# Reshaping a minibinder against a hemerythrin-like protein

The target is a hemerythrin-like domain-containing protein from Gammaproteobacteria, possibly one domain of a longer chain.

Target sequence: MTGLMQTNNIPQVAMAFMNDVHAEEAELVNRLNELIEQHKKDPSVEAEIDQAMMEWIEHTVAHFERENRLMQETGFPAYSIHAEEHDRALAALNLLHKNWREQRDIVVLAEYVQINWPQWFHDHISTMDTVTALFFQQSGLTV

The starting binder has 91 residues: DKFKEKLIELIKELFELEPKLQKSKSSGDLNEVEKDLEKVEKKVEKFKKKEKKYGPSDSPPDEFLLKVLFKMMNYLKKELKEAKEEEEEKQ

In silico complex, binder last:
Amino acid sequence: MTGLMQTNNIPQVAMAFMNDVHAEEAELVNRLNELIEQHKKDPSVEAEIDQAMMEWIEHTVAHFERENRLMQETGFPAYSIHAEEHDRALAALNLLHKNWREQRDIVVLAEYVQINWPQWFHDHISTMDTVTALFFQQSGLTV
Amino acid sequence: DKFKEKLIELIKELFELEPKLQKSKSSGDLNEVEKDLEKVEKKVEKFKKKEKKYGPSDSPPDEFLLKVLFKMMNYLKKELKEAKEEEEEKQ
Repeated sequence: MTGLMQTNNIPQVAMAFMNDVHAEEAELVNRLNELIEQHKKDPSVEAEIDQAMMEWIEHTVAHFERENRLMQETGFPAYSIHAEEHDRALAALNLLHKNWREQRDIVVLAEYVQINWPQWFHDHISTMDTVTALFFQQSGLTV
Repeated sequence: DKFKEKLIELIKELFELEPKLQKSKSSGDLNEVEKDLEKVEKKVEKFKKKEKKYGPSDSPPDEFLLKVLFKMMNYLKKELKEAKEEEEEKQ
């Protein structure tokens, strides 16, 4: 857990379902990171890394689709900017997965998982998700 | 950090004005919500000046926060203007 996203370090937002999904994502990424560290000494975990990445992407797709839909349904005023950030984040994950499948470059994977993603995740939640969740709450959204 | 936190606080103030404005349309309490909106507007102008002083940010979170702030401000101003025009038509 050292140097990655722990539950108590995830910014909390006004909607419980979003907090639950963020914690689920952090757990998925923490497990992937454990496999990445094991791979440095034992490459036999590559299939488990594949599976963990697929689970992470599937979770992210579902979460972004739900959040985007709710933003549209509530009339969230900055929907397009938030959705564009979701598109960029998902594109980065898909590219990371494609490169992993084709090149097995553990250094590139580790850099994204251990450095780039945690910074983006914290920043995204503390800004875009925070305001979006406040708007959902003010709109009377029940999930 | 503190800049983003203040922007989020201002956005929350604007979100809270929405239900107040709707109640004011019903009760004729337009003057108070107008003053509240003017106070937030002044706070926004101060932040515009600070942003220029420290340089613009092209980061998606900053762009997002500013977009929400301005869209909500413009929306509330339009709603208030329409409510005032409706009150004038009753006279």

The site on the target takes in a loop (F76, P77, A78), a helical stretch from I81 to R88, and another from S126 to Q138. The binder meets it with helices 1 and 3.

All structures and outcomes here are computational predictions, not lab measurements. Each variant is built on and compared with the best design so far, called the reference. Changed positions always belong to the binder.

## K to R at position 4, P to D at position 60, M to W at position 72

With these changes, predicted binding deteriorates versus the reference. R4 keeps the lysine's contact with target T127 and adds a salt bridge to D123. W72 lies against target P77 and F135, where methionine only grazed P77.

However, D60 gives up proline's light contacts, and binder E63 and V68 lose target I81 and F76, respectively. The new contacts apparently do not cover the losses.

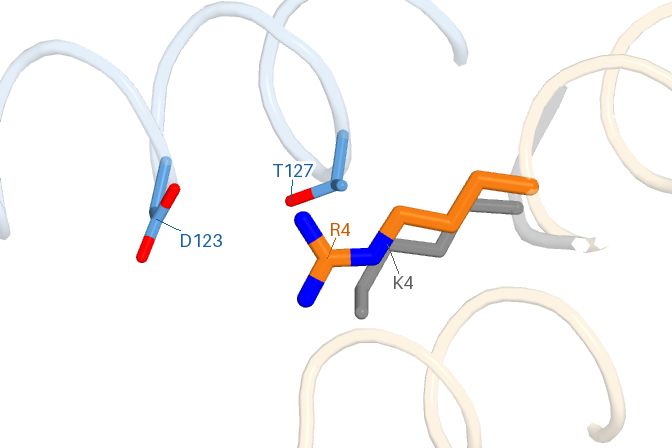
K to R at position 4 beside target D123 and T127, with the old side chain gray, the new one orange and target residues blue. The close-ups each come from a single predicted structure, whose polar contacts are dashed; the discussion ignores those that don't recur across predictions.

## I to L at position 8, V to I at position 68

In this binder, the pair is predicted to reduce binding sharply. On helix 1, I8 sits against target T130 and V131, whereas leucine only brushes the surface. On helix 3, the larger I68 adds target P77 and A78 to valine's F76 and V131, but binder K71 loses its hydrogen bond to the P77 backbone. Shape seems to matter even among similar hydrophobic residues.

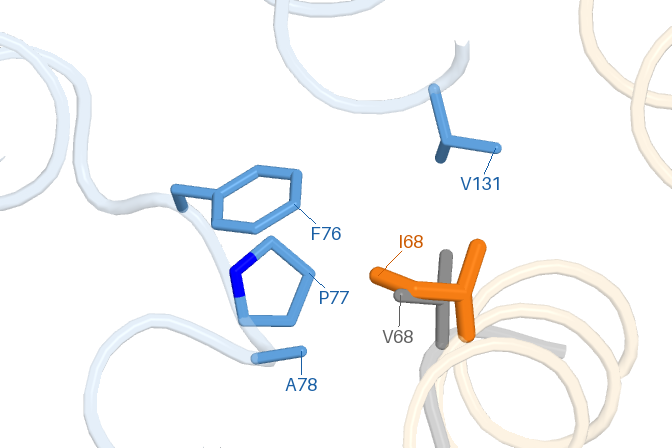
V to I at position 68, with target F76, P77, A78 and V131.

## F to M at position 15, E to N at position 16, K to W at position 67

Introduced together, these are a major setback for predicted binding. No reliable arrangement of the complex emerges, so only the old contacts offer clues. F15 covers target V131, L134 and F135, E16 grazes Q138, and K67 lies along A78 and I81. Losing the ring from that hydrophobic patch is one plausible cost.

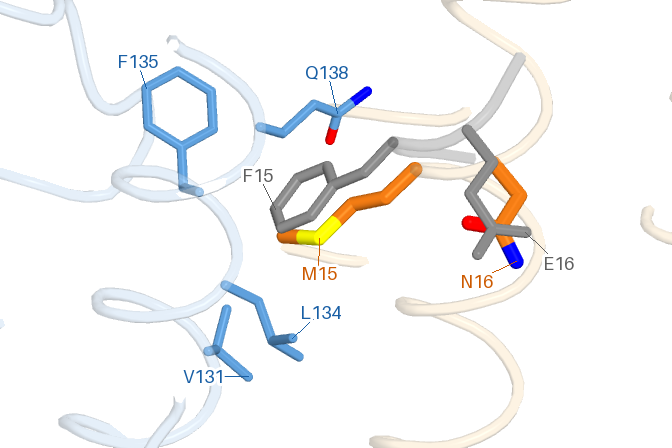
F to M at position 15 and E to N at position 16, with target V131, L134, F135 and Q138.

## I to M at position 8, P to D at position 60, V to E at position 68

This form of the binder is expected to grip the target far less tightly. It also docks differently: position 8 moves from target T130 and V131 to P77, position 68 moves from F76 and V131 to L134, and D60 has no lasting partner. Burying a charge in valine's hydrophobic spot would be costly, which may explain the shift.

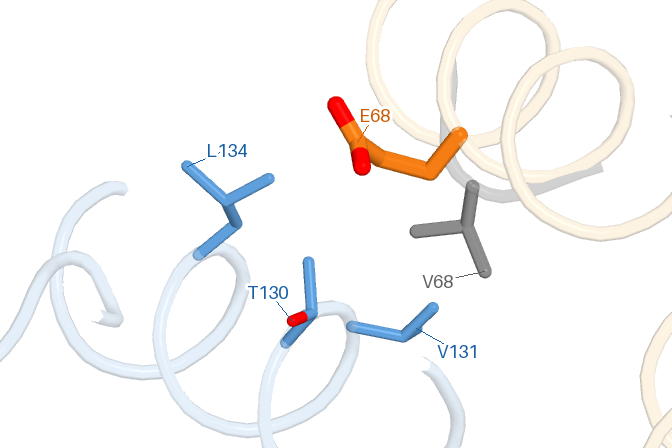
V to E at position 68 near target T130, V131 and L134, with the old binder laid onto the new pose.

## I to W at position 11, F to W at position 15, P to N at position 61

Here the computed call is that binding is far down. The binder finds no convincing placement. In the reference, I11 and F15 both lean on target V131, and P61 rests on T127. Tryptophans one helical turn apart may be too bulky for this surface.

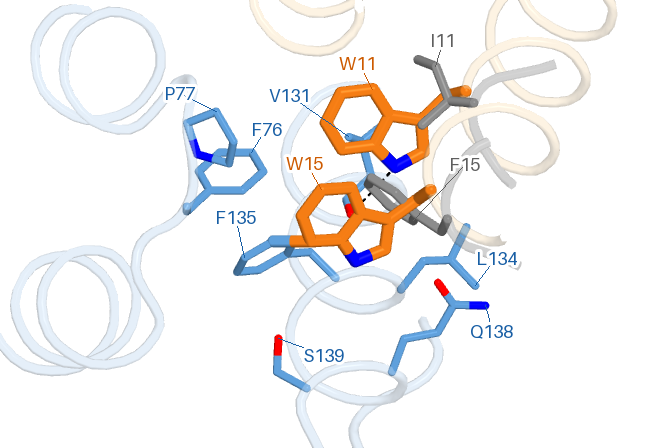
I to W at position 11 and F to W at position 15, with nearby target residues including V131, L134 and F135.

## I to V at position 11, P to E at position 60, K to W at position 71

With this trio, modelled binding deteriorates. V11 still touches target V131. E60 forms a salt bridge with target R88, but sits close to the like charges of E84 and E85. W71 meets target P77 and F135 without lysine's backbone hydrogen bond.

Helix 1 gains contacts with target T127 and Q138, while binder I8 and F15 both come off V131, probably a poor trade.

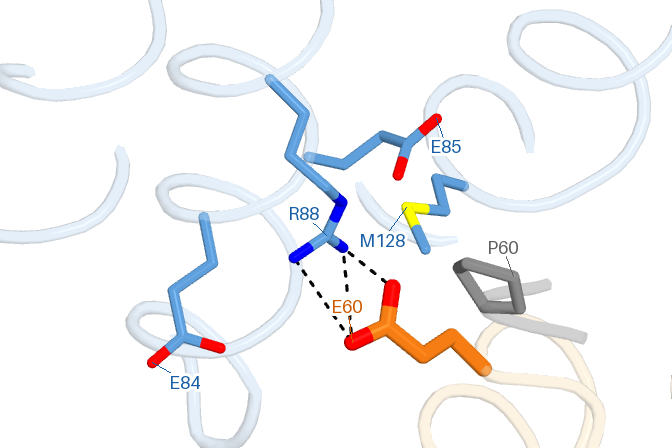
P to E at position 60, with target E84, E85, R88 and M128.

## K to R at position 4, V to I at position 68

In this binder, the two changes reduce predicted binding. R4 again bridges to target D123, and I68 adds A78 while keeping F76 and V131. The contacts do not explain the decline.

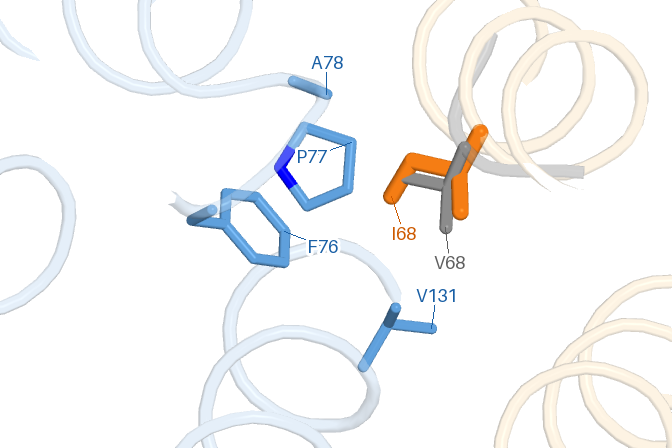
V to I at position 68, with target F76, P77, A78 and V131.

## E to D at position 63, F to K at position 64, L to V at position 65

Introduced into helix 3, these are a severe setback for expected binding. The modelled complex is too uncertain to read. In the reference, F64 nests among target F76, A78, I81, H82, M128 and V131, flanked by E63 on I81 and L65 on T127. A charged lysine in that largely hydrophobic pocket is the likeliest problem, though it is not tested alone.

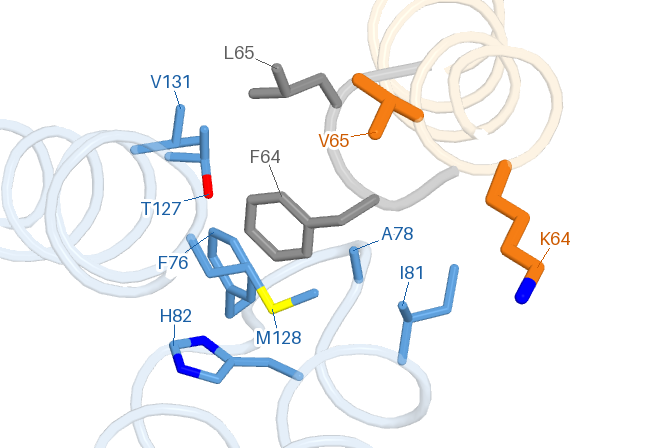
F to K at position 64 and L to V at position 65, laid onto the earlier design's pose, with target residues including F76, I81, T127 and M128.

## E to P at position 63, L to V at position 65, V to I at position 68

This form is predicted to hold the target much less tightly. It has no dependable docking position. The original residues touch target I81, T127, F76 and V131. Proline and valine are both poorer helix formers than the residues they replace, so the helix around binder F64 may suffer.

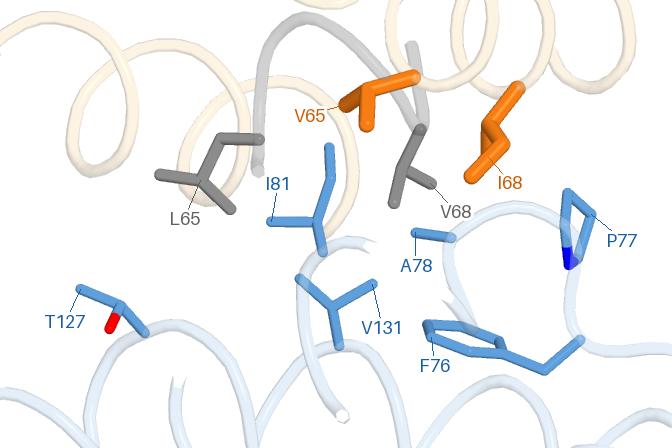
L to V at position 65 and V to I at position 68, with target residues including F76, T127 and V131.

## I to A at position 8, M to F at position 72

The call for this pair is a steep drop in predicted binding. No trustworthy pose appears. Alanine removes most of the side chain that meets target T130 and V131, and a ring at position 72, previously just within reach of P77, evidently does not rescue the design.

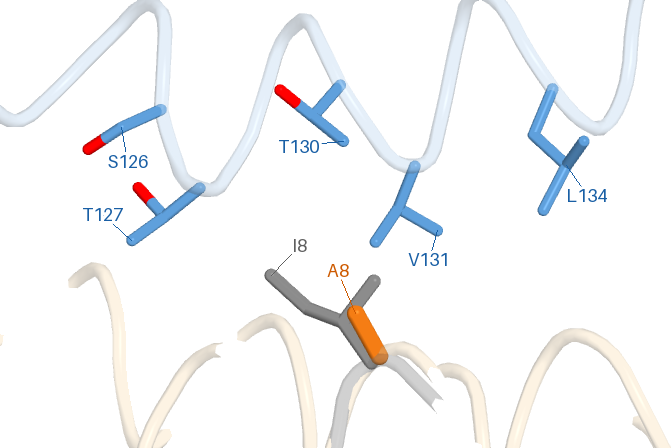
I to A at position 8, with target S126, T127, T130, V131 and L134.

## P to K at position 60, M to F at position 72

With both changes, computed binding deteriorates. K60 lies against target R88, bringing positive charges together where proline was neutral. F72 reaches target F135, but binder K71 loses its hydrogen bond to P77. Either the repulsion or the lost bond could contribute.

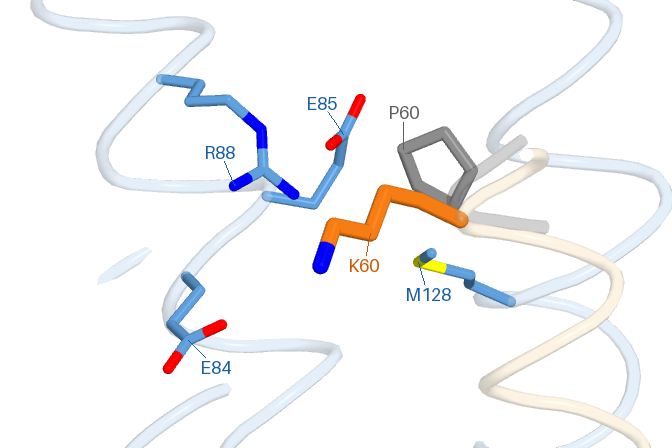
P to K at position 60, with target E84, E85, R88 and M128.

## K to R at position 12, E to K at position 63, K to N at position 77

In this binder, the trio is predicted to boost binding. On helix 1, K12 has no consistent partner, but R12 settles against target L134, perhaps through its longer reach. K63 only skims target I81, where glutamate made firmer contact, though its charge may better suit the acidic residues on that helix. Binder position 77 stays clear of the target.

The gain cannot be assigned to one change. All three carry forward in the new reference.

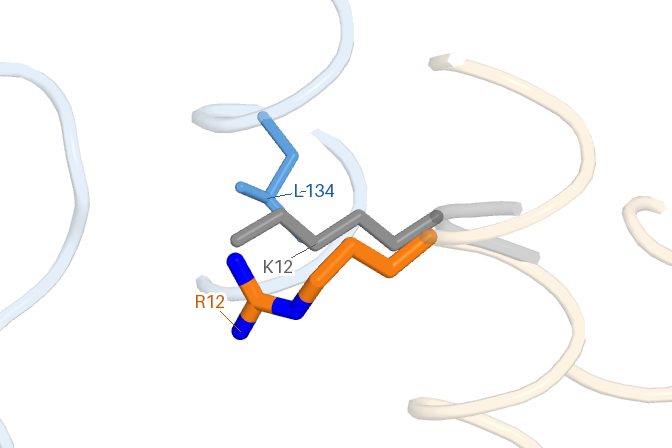
K to R at position 12, with target L134.

## I to F at position 8, V to A at position 68

Introduced into the new reference, these are a large setback for predicted binding. The binder's placement becomes uncertain. Both original residues press on target V131, and enlarging one while shrinking the other plausibly spoils that fit.

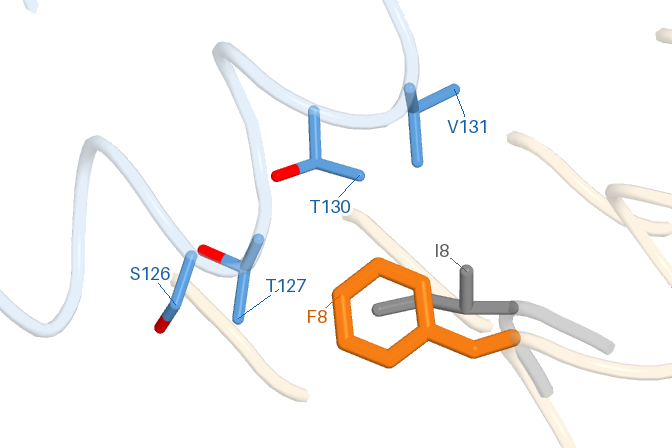
I to F at position 8, with target S126, T127, T130 and V131.

## I to T at position 8, I to W at position 11

This form is expected to have a far weaker grip. Again there is no credible pose to inspect. Both isoleucines contact target V131. Threonine keeps the branching but adds polarity, while tryptophan needs much more room.

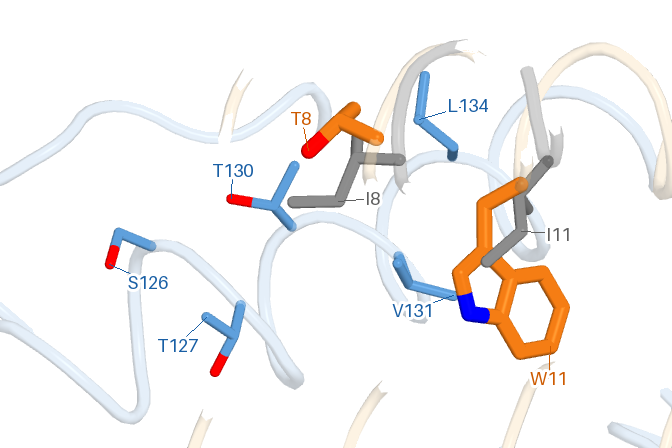
I to T at position 8 and I to W at position 11, with target S126, T127, T130, V131 and L134.

## K to V at position 67, M to T at position 72

Here the call is that predicted binding is up. V67 touches target A78 and I81 just as lysine does, but a compact, uncharged side chain probably suits those nonpolar partners better. T72 grazes target P77, which methionine does not steadily reach in the reference. Their separate effects are unknown, and both join the reference.

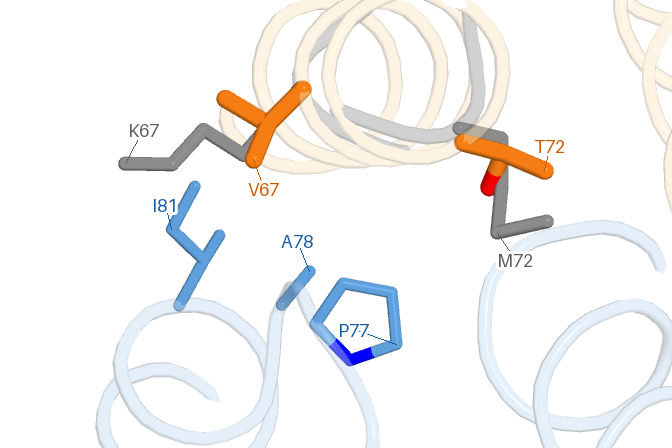
K to V at position 67 and M to T at position 72, with target P77, A78 and I81.

## I to V at position 8, E to M at position 18, E to I at position 45

With these changes, predicted binding falls below the reference. The shorter V8 still meets target V131, M18 newly brushes F135, and I45 on helix 2 stays off the target. Binder L65 gains contacts with target T127 and V131. A looser fit at position 8 is possible, but the contacts show no clear cause.

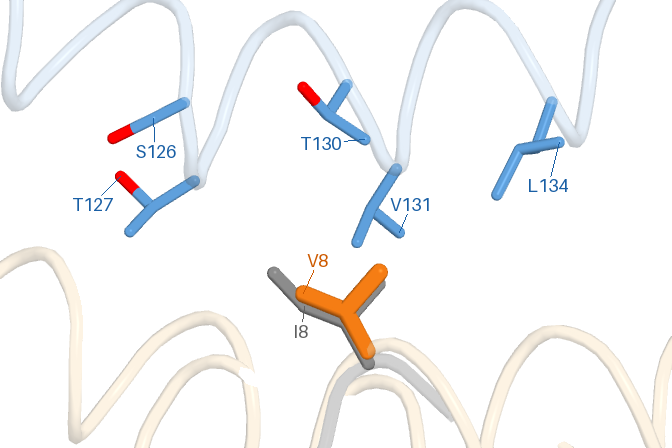
I to V at position 8, with target S126, T127, T130, V131 and L134.

## P to G at position 19, Q to R at position 22

In this binder, the pair leaves predicted binding essentially unaltered. Glycine loses proline's contact with target Q138, while R22 newly skims that residue and binder F15 picks it up. These exchanges at the edge of the site may cancel out, and the reference stays.

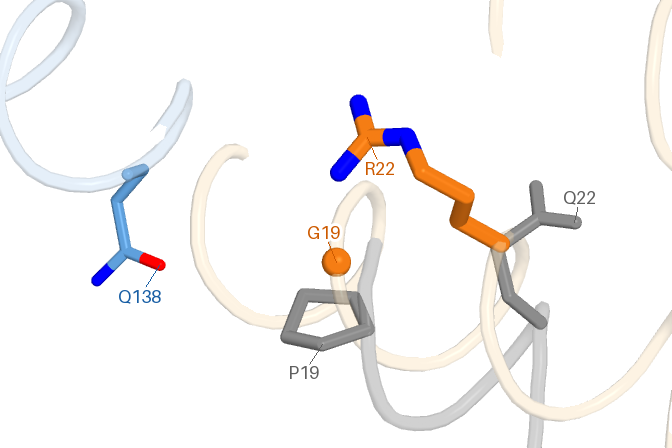
P to G at position 19 and Q to R at position 22, with target Q138.

## The final design

The best design carries K to R at position 12, E to K at position 63, K to V at position 67, M to T at position 72 and K to N at position 77. Its predicted binding is far better than the starting binder's, and its interface is modelled with confidence.

Final sequence: DKFKEKLIELIRELFELEPKLQKSKSSGDLNEVEKDLEKVEKKVEKFKKKEKKYGPSDSPPDKFLLVVLFKTMNYLNKELKEAKEEEEEKQ

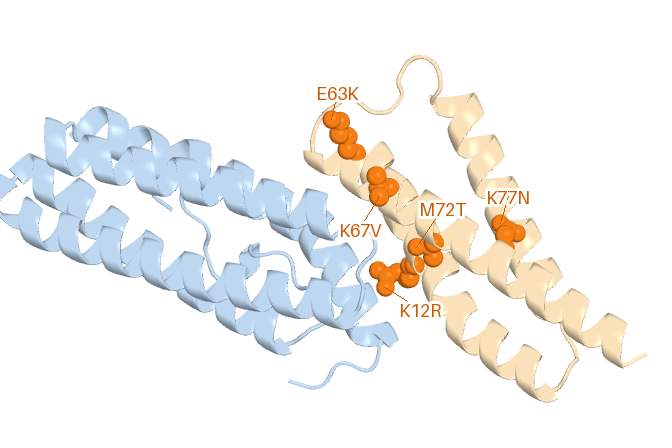
The final complex, with the target pale blue, the binder pale orange and side chains that differ from the start as orange spheres.

## What this target wants

The predictions favor a closely fitted hydrophobic core. Binder F64 fills the pocket between the target's loop and helices, while I8, I11, F15 and V68 gather around target V131, with F15 extending to L134 and F135. Every variant that alters these residues fares worse, though always with other changes present.

Around that core, the favored design keeps K4 and P61 on target T127 and K71 hydrogen bonded to the P77 backbone. It adds arginine at position 12 against target L134 and a small hydrophobic residue at position 67 against A78 and I81.

The predictions argue against charges at positions 64 and 68, tryptophan at 11 or 15, and aromatic rings at 72. They also disfavor either charge at position 60, which faces both acidic and basic target residues. An extra salt bridge or contact at the rim is not enough by itself to mark a better design.